# Shaping a nanobody against a NIPSNAP domain protein

The starting design is a 118-residue nanobody that sits mainly against an acidic helical stretch of its target, a NIPSNAP domain-containing protein from Candidatus Thorarchaeota.

Target sequence: MAIYMLYRTKSKDEKSGELNELREEFEGIYKKYKVNIIGFWETADDPSEVYYISKYEDEADYKSTTDQLRSDERYAELTKKLEEVRLDFQAVKLTPLWIPE

Starting nanobody: QVQLQESGGGLVQAGGSLRLSCAASGTVSSISKMGWYRQAPGKEREFVATIKNLGTTDYADSVKGRFTISRDNAKNTVYLQMNSLKPEDTAVYYCAVQLFRSRRPGYWGQGTQVTVSS

The two are predicted to dock like this:
Amino acid sequence: MAIYMLYRTKSKDEKSGELNELREEFEGIYKKYKVNIIGFWETADDPSEVYYISKYEDEADYKSTTDQLRSDERYAELTKKLEEVRLDFQAVKLTPLWIPE
Amino acid sequence: QVQLQESGGGLVQAGGSLRLSCAASGTVSSISKMGWYRQAPGKEREFVATIKNLGTTDYADSVKGRFTISRDNAKNTVYLQMNSLKPEDTAVYYCAVQLFRSRRPGYWGQGTQVTVSS
């Protein structure tokens, strides 16, 4: 059963450029490990707040992918920088009720 | 839209120092990097230095060790500290902004003259 992860990150207004740069760096790592990113969004009229969704084919895919990411030195470095920039963070694991074709 | 306001140019003796400033306003969250280019009379505009939001810097070989770029992200302002100035550094210095997803700078300041006398 497919797993969707929804992430929300909020920074201070003056840190939105750093947040956006980190997002771009993370996109490169997600491409490296072929993470299925459904999209990245910013809250309308608030560039300091970003949402993104990743999709995994099942629980095993989720675990394998996240284990690979956690072993990557650059991912760890970027995660530390993200933690210095963010004020708020949420991660929600979702399973689909209905996904339109 | 990004608007740029440069300052800090002038006349200085060889071996002296100047500090350039550039403040950005407008859609500043779209800025990937800020930096400086320069153009001497009769020459093409050349890269001097850039800085990204997280502090990564890049310099032209001709200025390494003499120039330092820095950024105050709260003010969206970049500074170029120019030490050990040489007559060859005489040029109009342009502040430049590159947006995310762009391959080259998209916004330019009006330029500020730096003149280094012998």

Numbering runs sequentially along each chain and follows no antibody scheme. All structures and binding changes described here are computed, not measured.

CDR2 gathers around target Glu21. Binder Asn53 hydrogen-bonds to that glutamate and to the backbone of target Gly17, while Leu54 lies against target Glu18, Glu21 and Leu22. Binder Lys52 forms a salt bridge with target Glu25, and framework Asn73 hydrogen-bonds to target Glu18.

In CDR3, Phe100 rests on target Asn20, Glu21 and Glu24, and Arg101 pairs with target Glu27, though it also lies near the positive Arg23. CDR1 contributes Ser29, which makes a backbone hydrogen bond to target Asn20 and leans on target Pro47.

Each candidate makes one or more swaps in the incumbent, the best nanobody so far, and is compared with it.

## 1. Ser32Trp

This swap is predicted to impair binding severely. The CDR1 serine only grazes target Glu21 and Glu24, and with tryptophan there the nanobody has no reliable placement. A large, uncharged ring may fit poorly beside these carboxylates. The starting design stays.

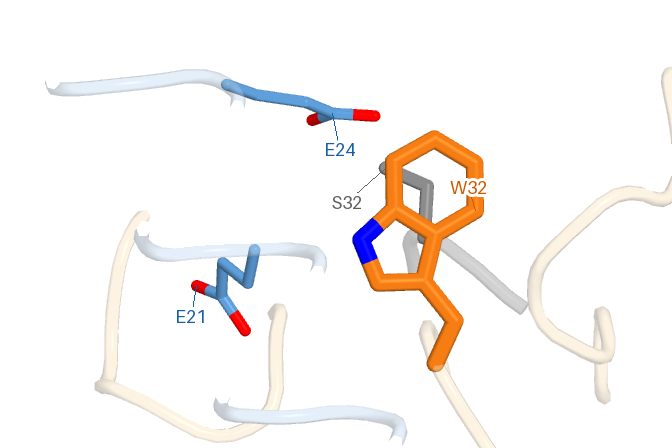
Ser32Trp is shown near target Glu21 and Glu24, with the old side chain in gray, the new one in orange and target residues in blue. These views use one predicted model apiece and draw its polar contacts as dashes; the text follows the consensus of the predictions, so the two can differ.

## 2. Ser29Lys/Ser30Gly/Asn53Arg/Phe100Arg

The calculation strongly disfavors this candidate, which yields no trustworthy pose. Extra positive charge might seem suited to an acidic helix, but it comes at the price of Asn53's hydrogen-bonding amide and Phe100's ring. The loss cannot be pinned on one swap, and none is kept.

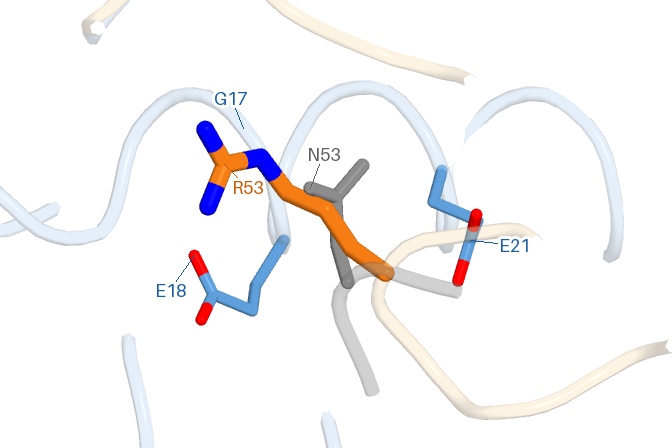
Asn53Arg is shown with target Gly17, Glu18 and Glu21.

## 3. Ser32Arg/Leu54Ile/Phe100Asp/Arg101His

Predicted affinity decreases sharply, and the binding position becomes uncertain. Aspartate puts negative charge where Phe100 lay against target Glu21 and Glu24, while histidine is shorter and less often charged than the arginine that paired with target Glu27. Either could hurt, though neither is tested alone. The incumbent stands.

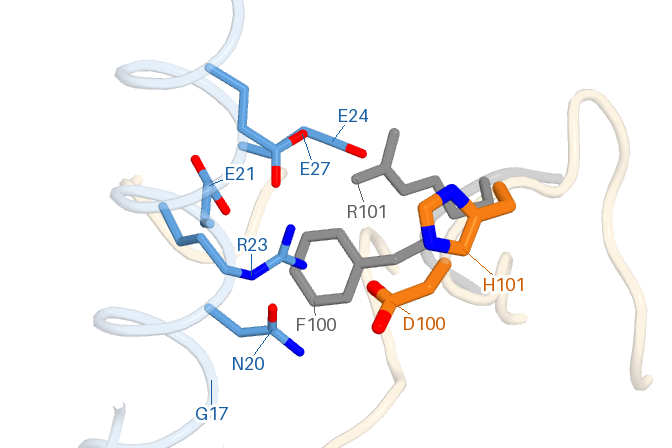
Arg101His and Phe100Asp are laid onto the earlier pose, near target Asn20, Glu21, Arg23, Glu24 and Glu27.

## 4. Asn53Leu

This candidate underperforms in silico and is set aside. Leucine resembles asparagine in size, but its side chain cannot hydrogen-bond to target Gly17 or Glu21. No dependable pose emerges, which suggests that a purely hydrocarbon side chain is a poor match for this polar spot.

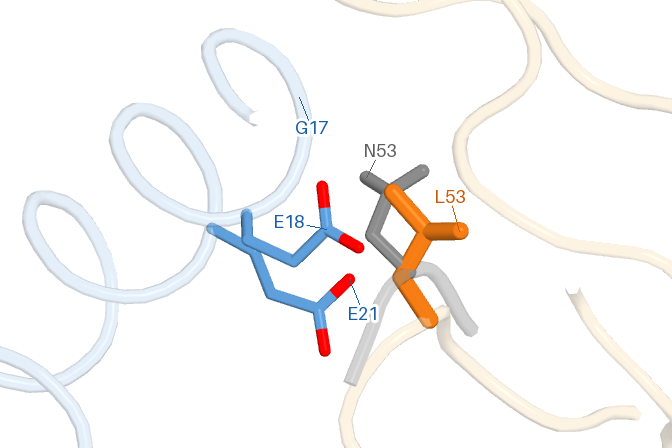
Asn53Leu is shown beside target Gly17, Glu18 and Glu21.

## 5. Ser29Gly/Ser30Arg/Ser32Lys/Asn53His

Predicted affinity increases greatly, and this candidate becomes the incumbent. Binder Ser30 had no stable contact, whereas Arg30 forms a salt bridge with Glu42 on a target strand and lies against target Pro47. Binder Lys32 turns a glancing touch into packing and a salt bridge with target Glu24. The backbone hydrogen bond at binder position 29 moves from target Asn20 to Ser16.

Binder His53 keeps the packing on target Gly17 and Glu18 and the backbone bond to Glu21. It gives up asparagine's other hydrogen bonds, and binder Lys52 loses its salt bridge to target Glu25. The new CDR1 charge pairs plausibly outweigh these losses, but the credit belongs to the swaps as a group.

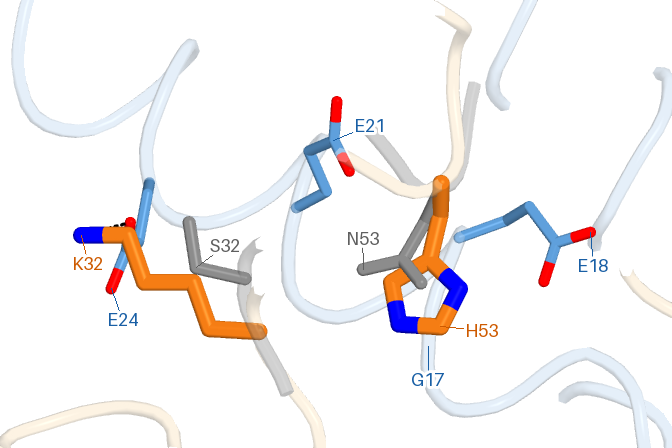
Asn53His and Ser32Lys are shown with target Gly17, Glu18, Glu21 and Glu24.

## 6. Gly29Ser/Lys32Ser/His53Ile/Phe100Trp

The calculation disfavors this set by a wide margin and finds no convincing pose. Serine removes the charge that paired with target Glu24, isoleucine makes binder position 53 nonpolar, and tryptophan enlarges the ring lying on the helix. Their effects cannot be separated, and all are discarded.

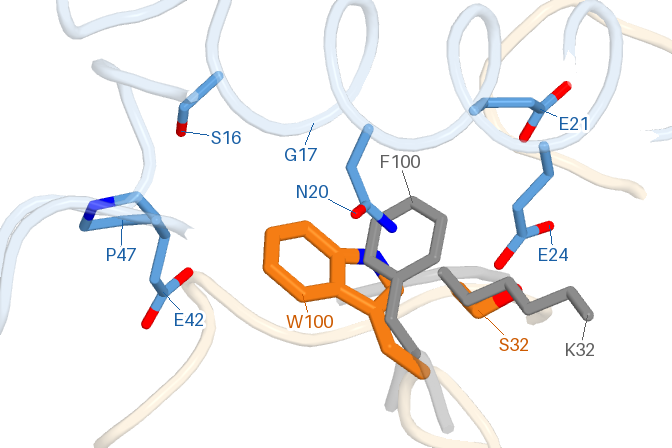
Phe100Trp and Lys32Ser are shown with target residues including Asn20, Glu21 and Glu24.

## 7. Leu54Tyr

This swap is predicted to improve binding and is carried forward. Tyrosine retains leucine's packing against target Glu18, Glu21 and Leu22, along with the backbone hydrogen bond to Glu21. It also reaches Lys81 in another helical segment of the target. That added reach is the likely benefit, since an aromatic ring can lie along the hydrocarbon stem of a lysine while its hydroxyl tolerates polar surroundings.

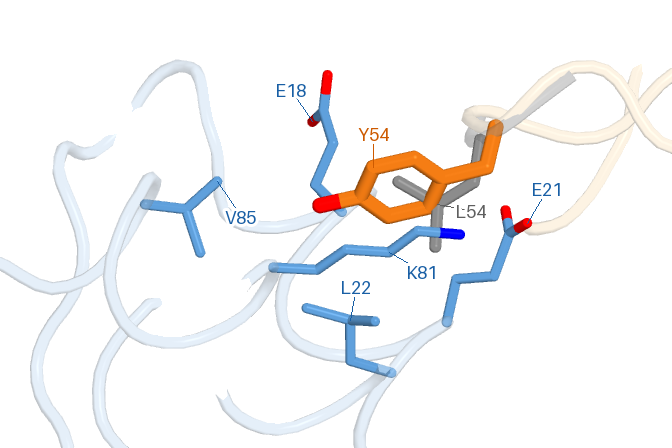
Leu54Tyr is shown among target Glu18, Glu21, Leu22, Lys81 and Val85.

## 8. Gly29Ser/Arg30Ser/His53Ile/Tyr54Leu

This candidate underperforms badly in silico and is dropped. Binder Ile53 makes the same contacts as histidine, but much else disappears: the backbone bond to target Ser16, the salt bridge to target Glu42 and the packing on target Lys81. Framework Asn73 also loses its bond to target Glu18. Holding the center of the site seems insufficient when its edges are released.

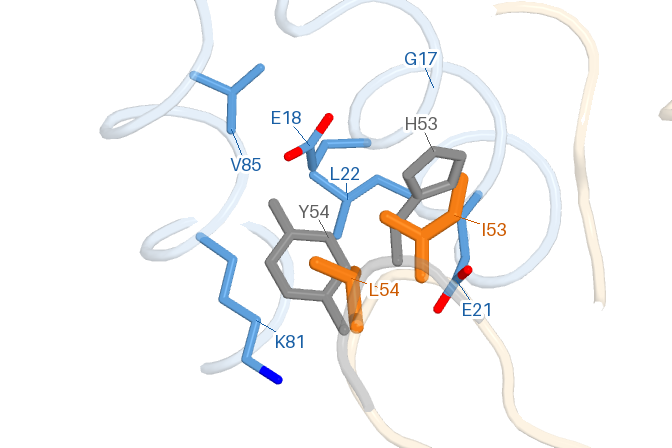
Tyr54Leu and His53Ile are shown with target Gly17, Glu18, Glu21, Leu22 and Lys81.

## 9. Gly29Lys/Arg30Gly/Tyr54Leu/Phe100Arg

Predicted affinity decreases steeply, with no credible pose. The candidate removes the arginine that reached target Glu42 and both aromatic rings at the interface. Positive charges at binder positions 29 and 100 do not compensate, suggesting that where a charge sits matters more than the total. Nothing is retained.

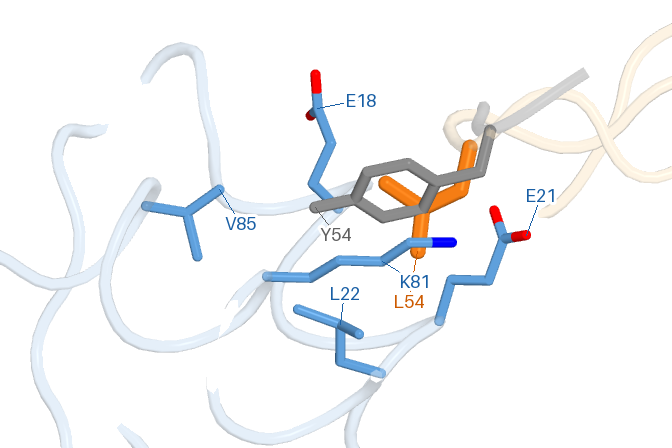
Tyr54Leu is shown near target Glu18, Glu21, Leu22 and Lys81.

## 10. Phe100Thr

On its own, this swap is predicted to impair binding greatly. Phenylalanine spreads a flat face across target Asn20, Glu21 and Glu24, and the short, branched threonine probably cannot cover that surface. The model no longer places the nanobody with confidence, so Phe100 stays.

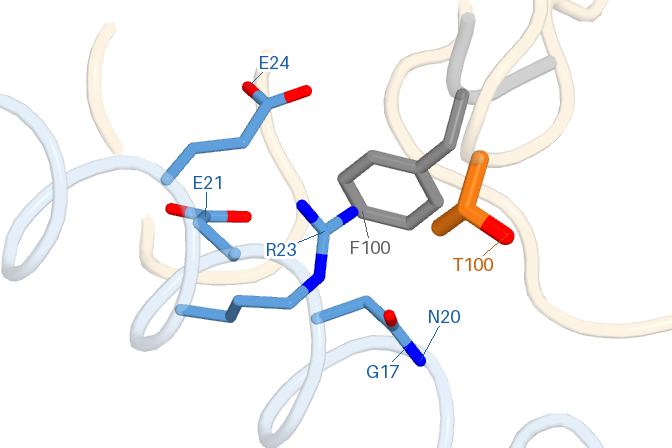
Phe100Thr is laid onto the earlier pose, beside target Asn20, Glu21 and Glu24.

## 11. Ile31Pro/Lys32Ile/Tyr54Arg/Phe100Tyr

The combination is heavily disfavored by the calculation, and its pose is unresolved. Isoleucine cannot form Lys32's salt bridge to target Glu24, proline constrains the CDR1 backbone, and arginine replaces the ring that reached target Lys81. Amid these changes, the hydroxyl added at binder position 100 cannot be judged. The incumbent is unchanged.

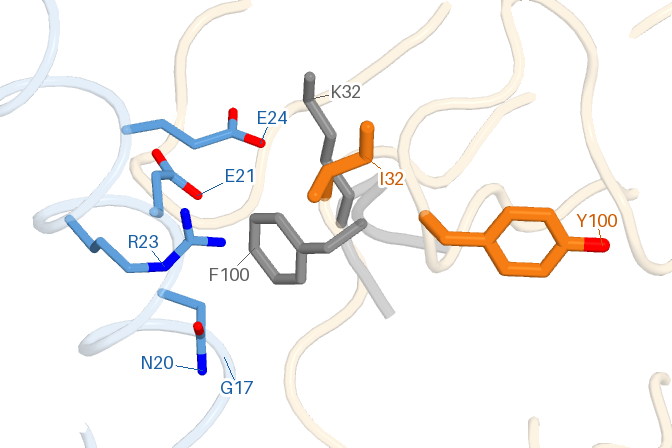
Phe100Tyr and Lys32Ile are laid onto the earlier pose, near target Asn20, Glu21 and Glu24.

## 12. Arg30Val/Tyr54Phe

This pair falls far behind the incumbent in silico and is rejected. Valine has neither the length nor the charge to pair with target Glu42, while phenylalanine keeps the ring but lacks the hydroxyl. With no reliable pose and both swaps made together, the hydroxyl's value remains unknown.

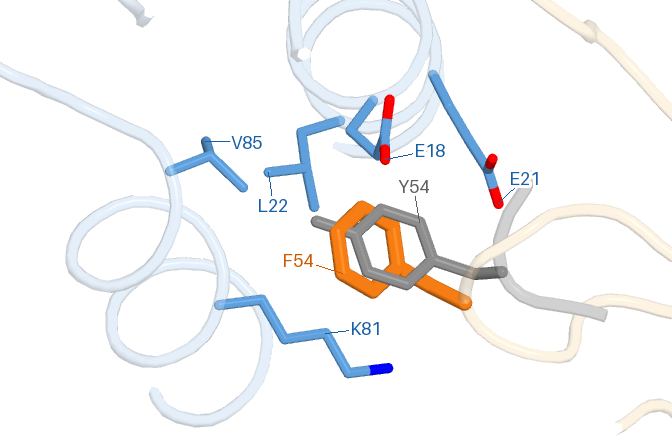
Tyr54Phe is shown with target Glu18, Glu21, Leu22 and Lys81.

## 13. His53Arg/Tyr54Leu

A large decrease in predicted affinity rules this pair out. Binder Arg53 repeats histidine's contacts without gaining a salt bridge, despite the nearby glutamates. Binder Leu54 no longer reaches target Lys81, and Gly29 loses its backbone bond to target Ser16. Given candidate 7, the return to leucine probably accounts for part of the decline.

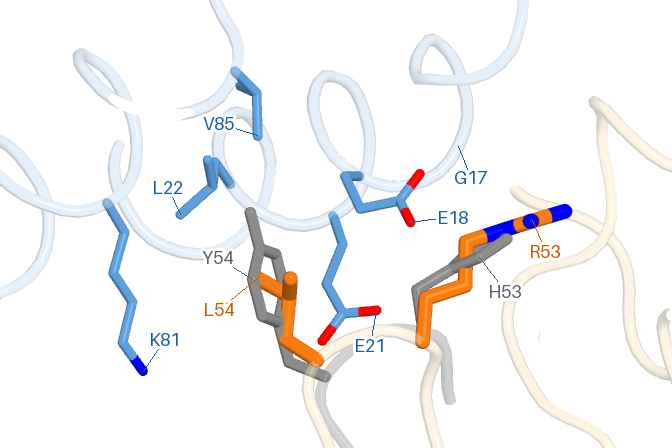
Tyr54Leu and His53Arg are shown with target Gly17, Glu18, Glu21, Leu22 and Lys81.

## 14. Gly29Arg/Phe100Leu

These swaps are predicted to impair binding substantially, and neither is adopted. Arginine adds bulk where glycine's backbone bonded to target Ser16. Leucine keeps binder position 100 hydrophobic but lacks a flat aromatic face. Either change could explain why no firm pose is found.

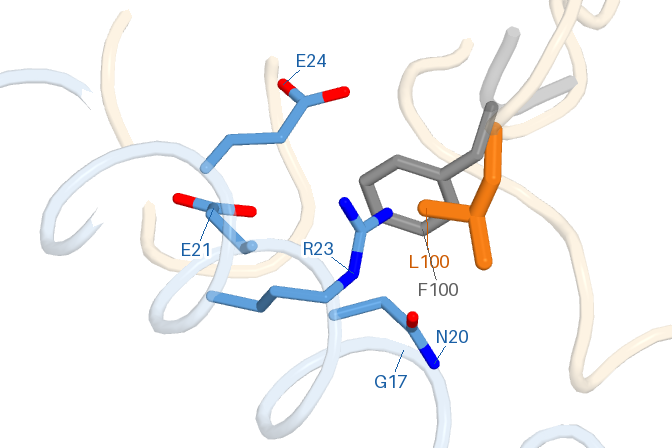
Phe100Leu is laid onto the earlier pose, near target Asn20, Glu21 and Glu24.

## 15. Ile31Met/Arg103Pro

The calculation favors this candidate, which takes over as the incumbent. The swapped residues' own contacts do not explain why: Ile31 only brushed target Gly17, and neither Met31 nor CDR3 position 103 touches the target consistently. Elsewhere, binder Thr27 now packs against target Pro47, and binder Val28 against target Glu14. An indirect change in loop shape is plausible, though which swap would cause it is unknown.

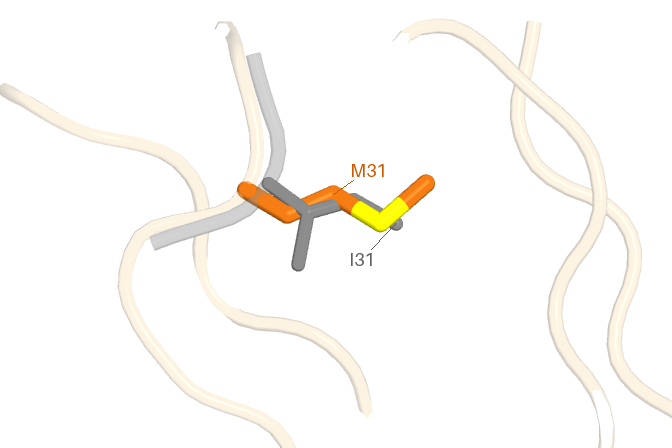
Ile31Met is shown with no target residue close enough to be drawn.

## 16. Lys32Gly/Tyr54Leu/Phe100Tyr/Gly106Pro

Predicted affinity decreases drastically, leaving no well-defined pose. Glycine removes the side chain that paired with target Glu24, and leucine undoes the gain of candidate 7. The CDR3 swaps alter a contacting ring and restrict the backbone at a position with no lasting target contact. Blame cannot be apportioned, and the incumbent holds.

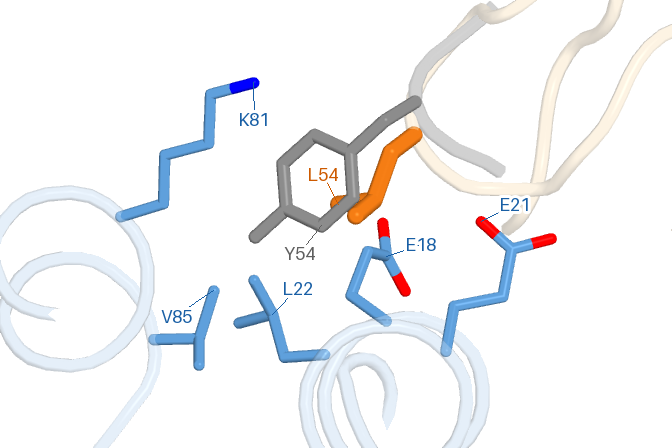
Tyr54Leu is shown among target Glu18, Glu21, Leu22 and Lys81.

## 17. Thr27Ser/Tyr54Arg

This candidate underperforms markedly in silico and is not kept. Binder Arg54 does form salt bridges with target Glu21 and Glu25, and Gly29 gains a backbone bond to target Asn20. However, the arginine brings positive charge close to target Lys81, where tyrosine had packed. Binder Ser27 only skims target Pro47, and Asn73 loses its bond to target Glu18. Repulsion and lost contacts apparently outweigh the new charge pairs.

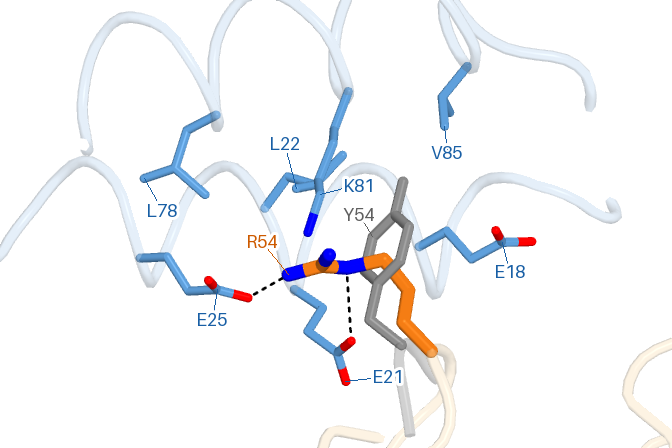
Tyr54Arg is shown with target residues including Glu21, Glu25 and Lys81.

## 18. Val28Met

The swap is disfavored by the calculation, so valine stays. Binder Val28 packs against target Glu14, whereas methionine loses that contact and only grazes target Ser16 and Gly17. The compact, branched side chain seems to fit here better than a long, flexible one.

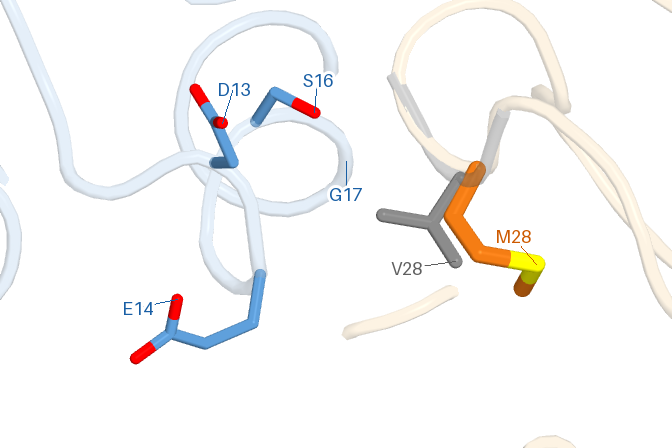
Val28Met is shown near target Asp13, Glu14, Ser16 and Gly17.

## What this target wants from a binder

The best design is candidate 15, carrying Ser29Gly/Ser30Arg/Ile31Met/Ser32Lys/Asn53His/Leu54Tyr/Arg103Pro. It far outperforms the start in silico, and its interface is predicted with confidence.

Final nanobody: QVQLQESGGGLVQAGGSLRLSCAASGTVGRMKKMGWYRQAPGKEREFVATIKHYGTTDYADSVKGRFTISRDNAKNTVYLQMNSLKPEDTAVYYCAVQLFRSPRPGYWGQGTQVTVSS

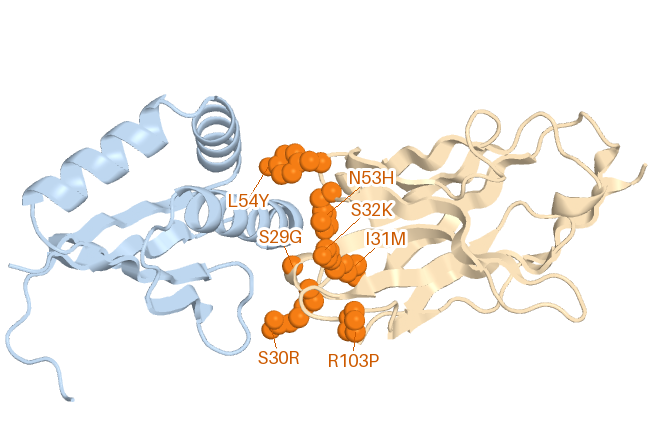
The final complex is shown with the target in pale blue, the binder in pale orange and side chains that differ from the start as orange spheres.

The predictions favor aromatic packing on the acidic helix. Binder Phe100 covers target Asn20, Glu21 and Glu24, while Tyr54 spans from target Glu18, Glu21 and Leu22 to Lys81. Single swaps support both choices. They also favor compact Val28 over methionine and, at binder position 53, a polar side chain over leucine. The best design uses histidine there, with a backbone bond to target Glu21.

Positive charge is favored where it has a specific partner: binder Arg30 with target Glu42, Lys32 with target Glu24, and Arg101 with target Glu27. Binder Gly29 and Asn73 add hydrogen bonds, and Thr27 packs on target Pro47. The evidence for these positions comes from contacts and combined swaps, so their individual worth is less certain, as is that of Met31 and Pro103.

The predictions argue against replacing Phe100, placing a bulky ring at binder position 32, or stripping CDR1 of its salt bridges. They also discourage adding positive charge merely because the helix is acidic, especially at binder position 54, which faces the target's own Lys81.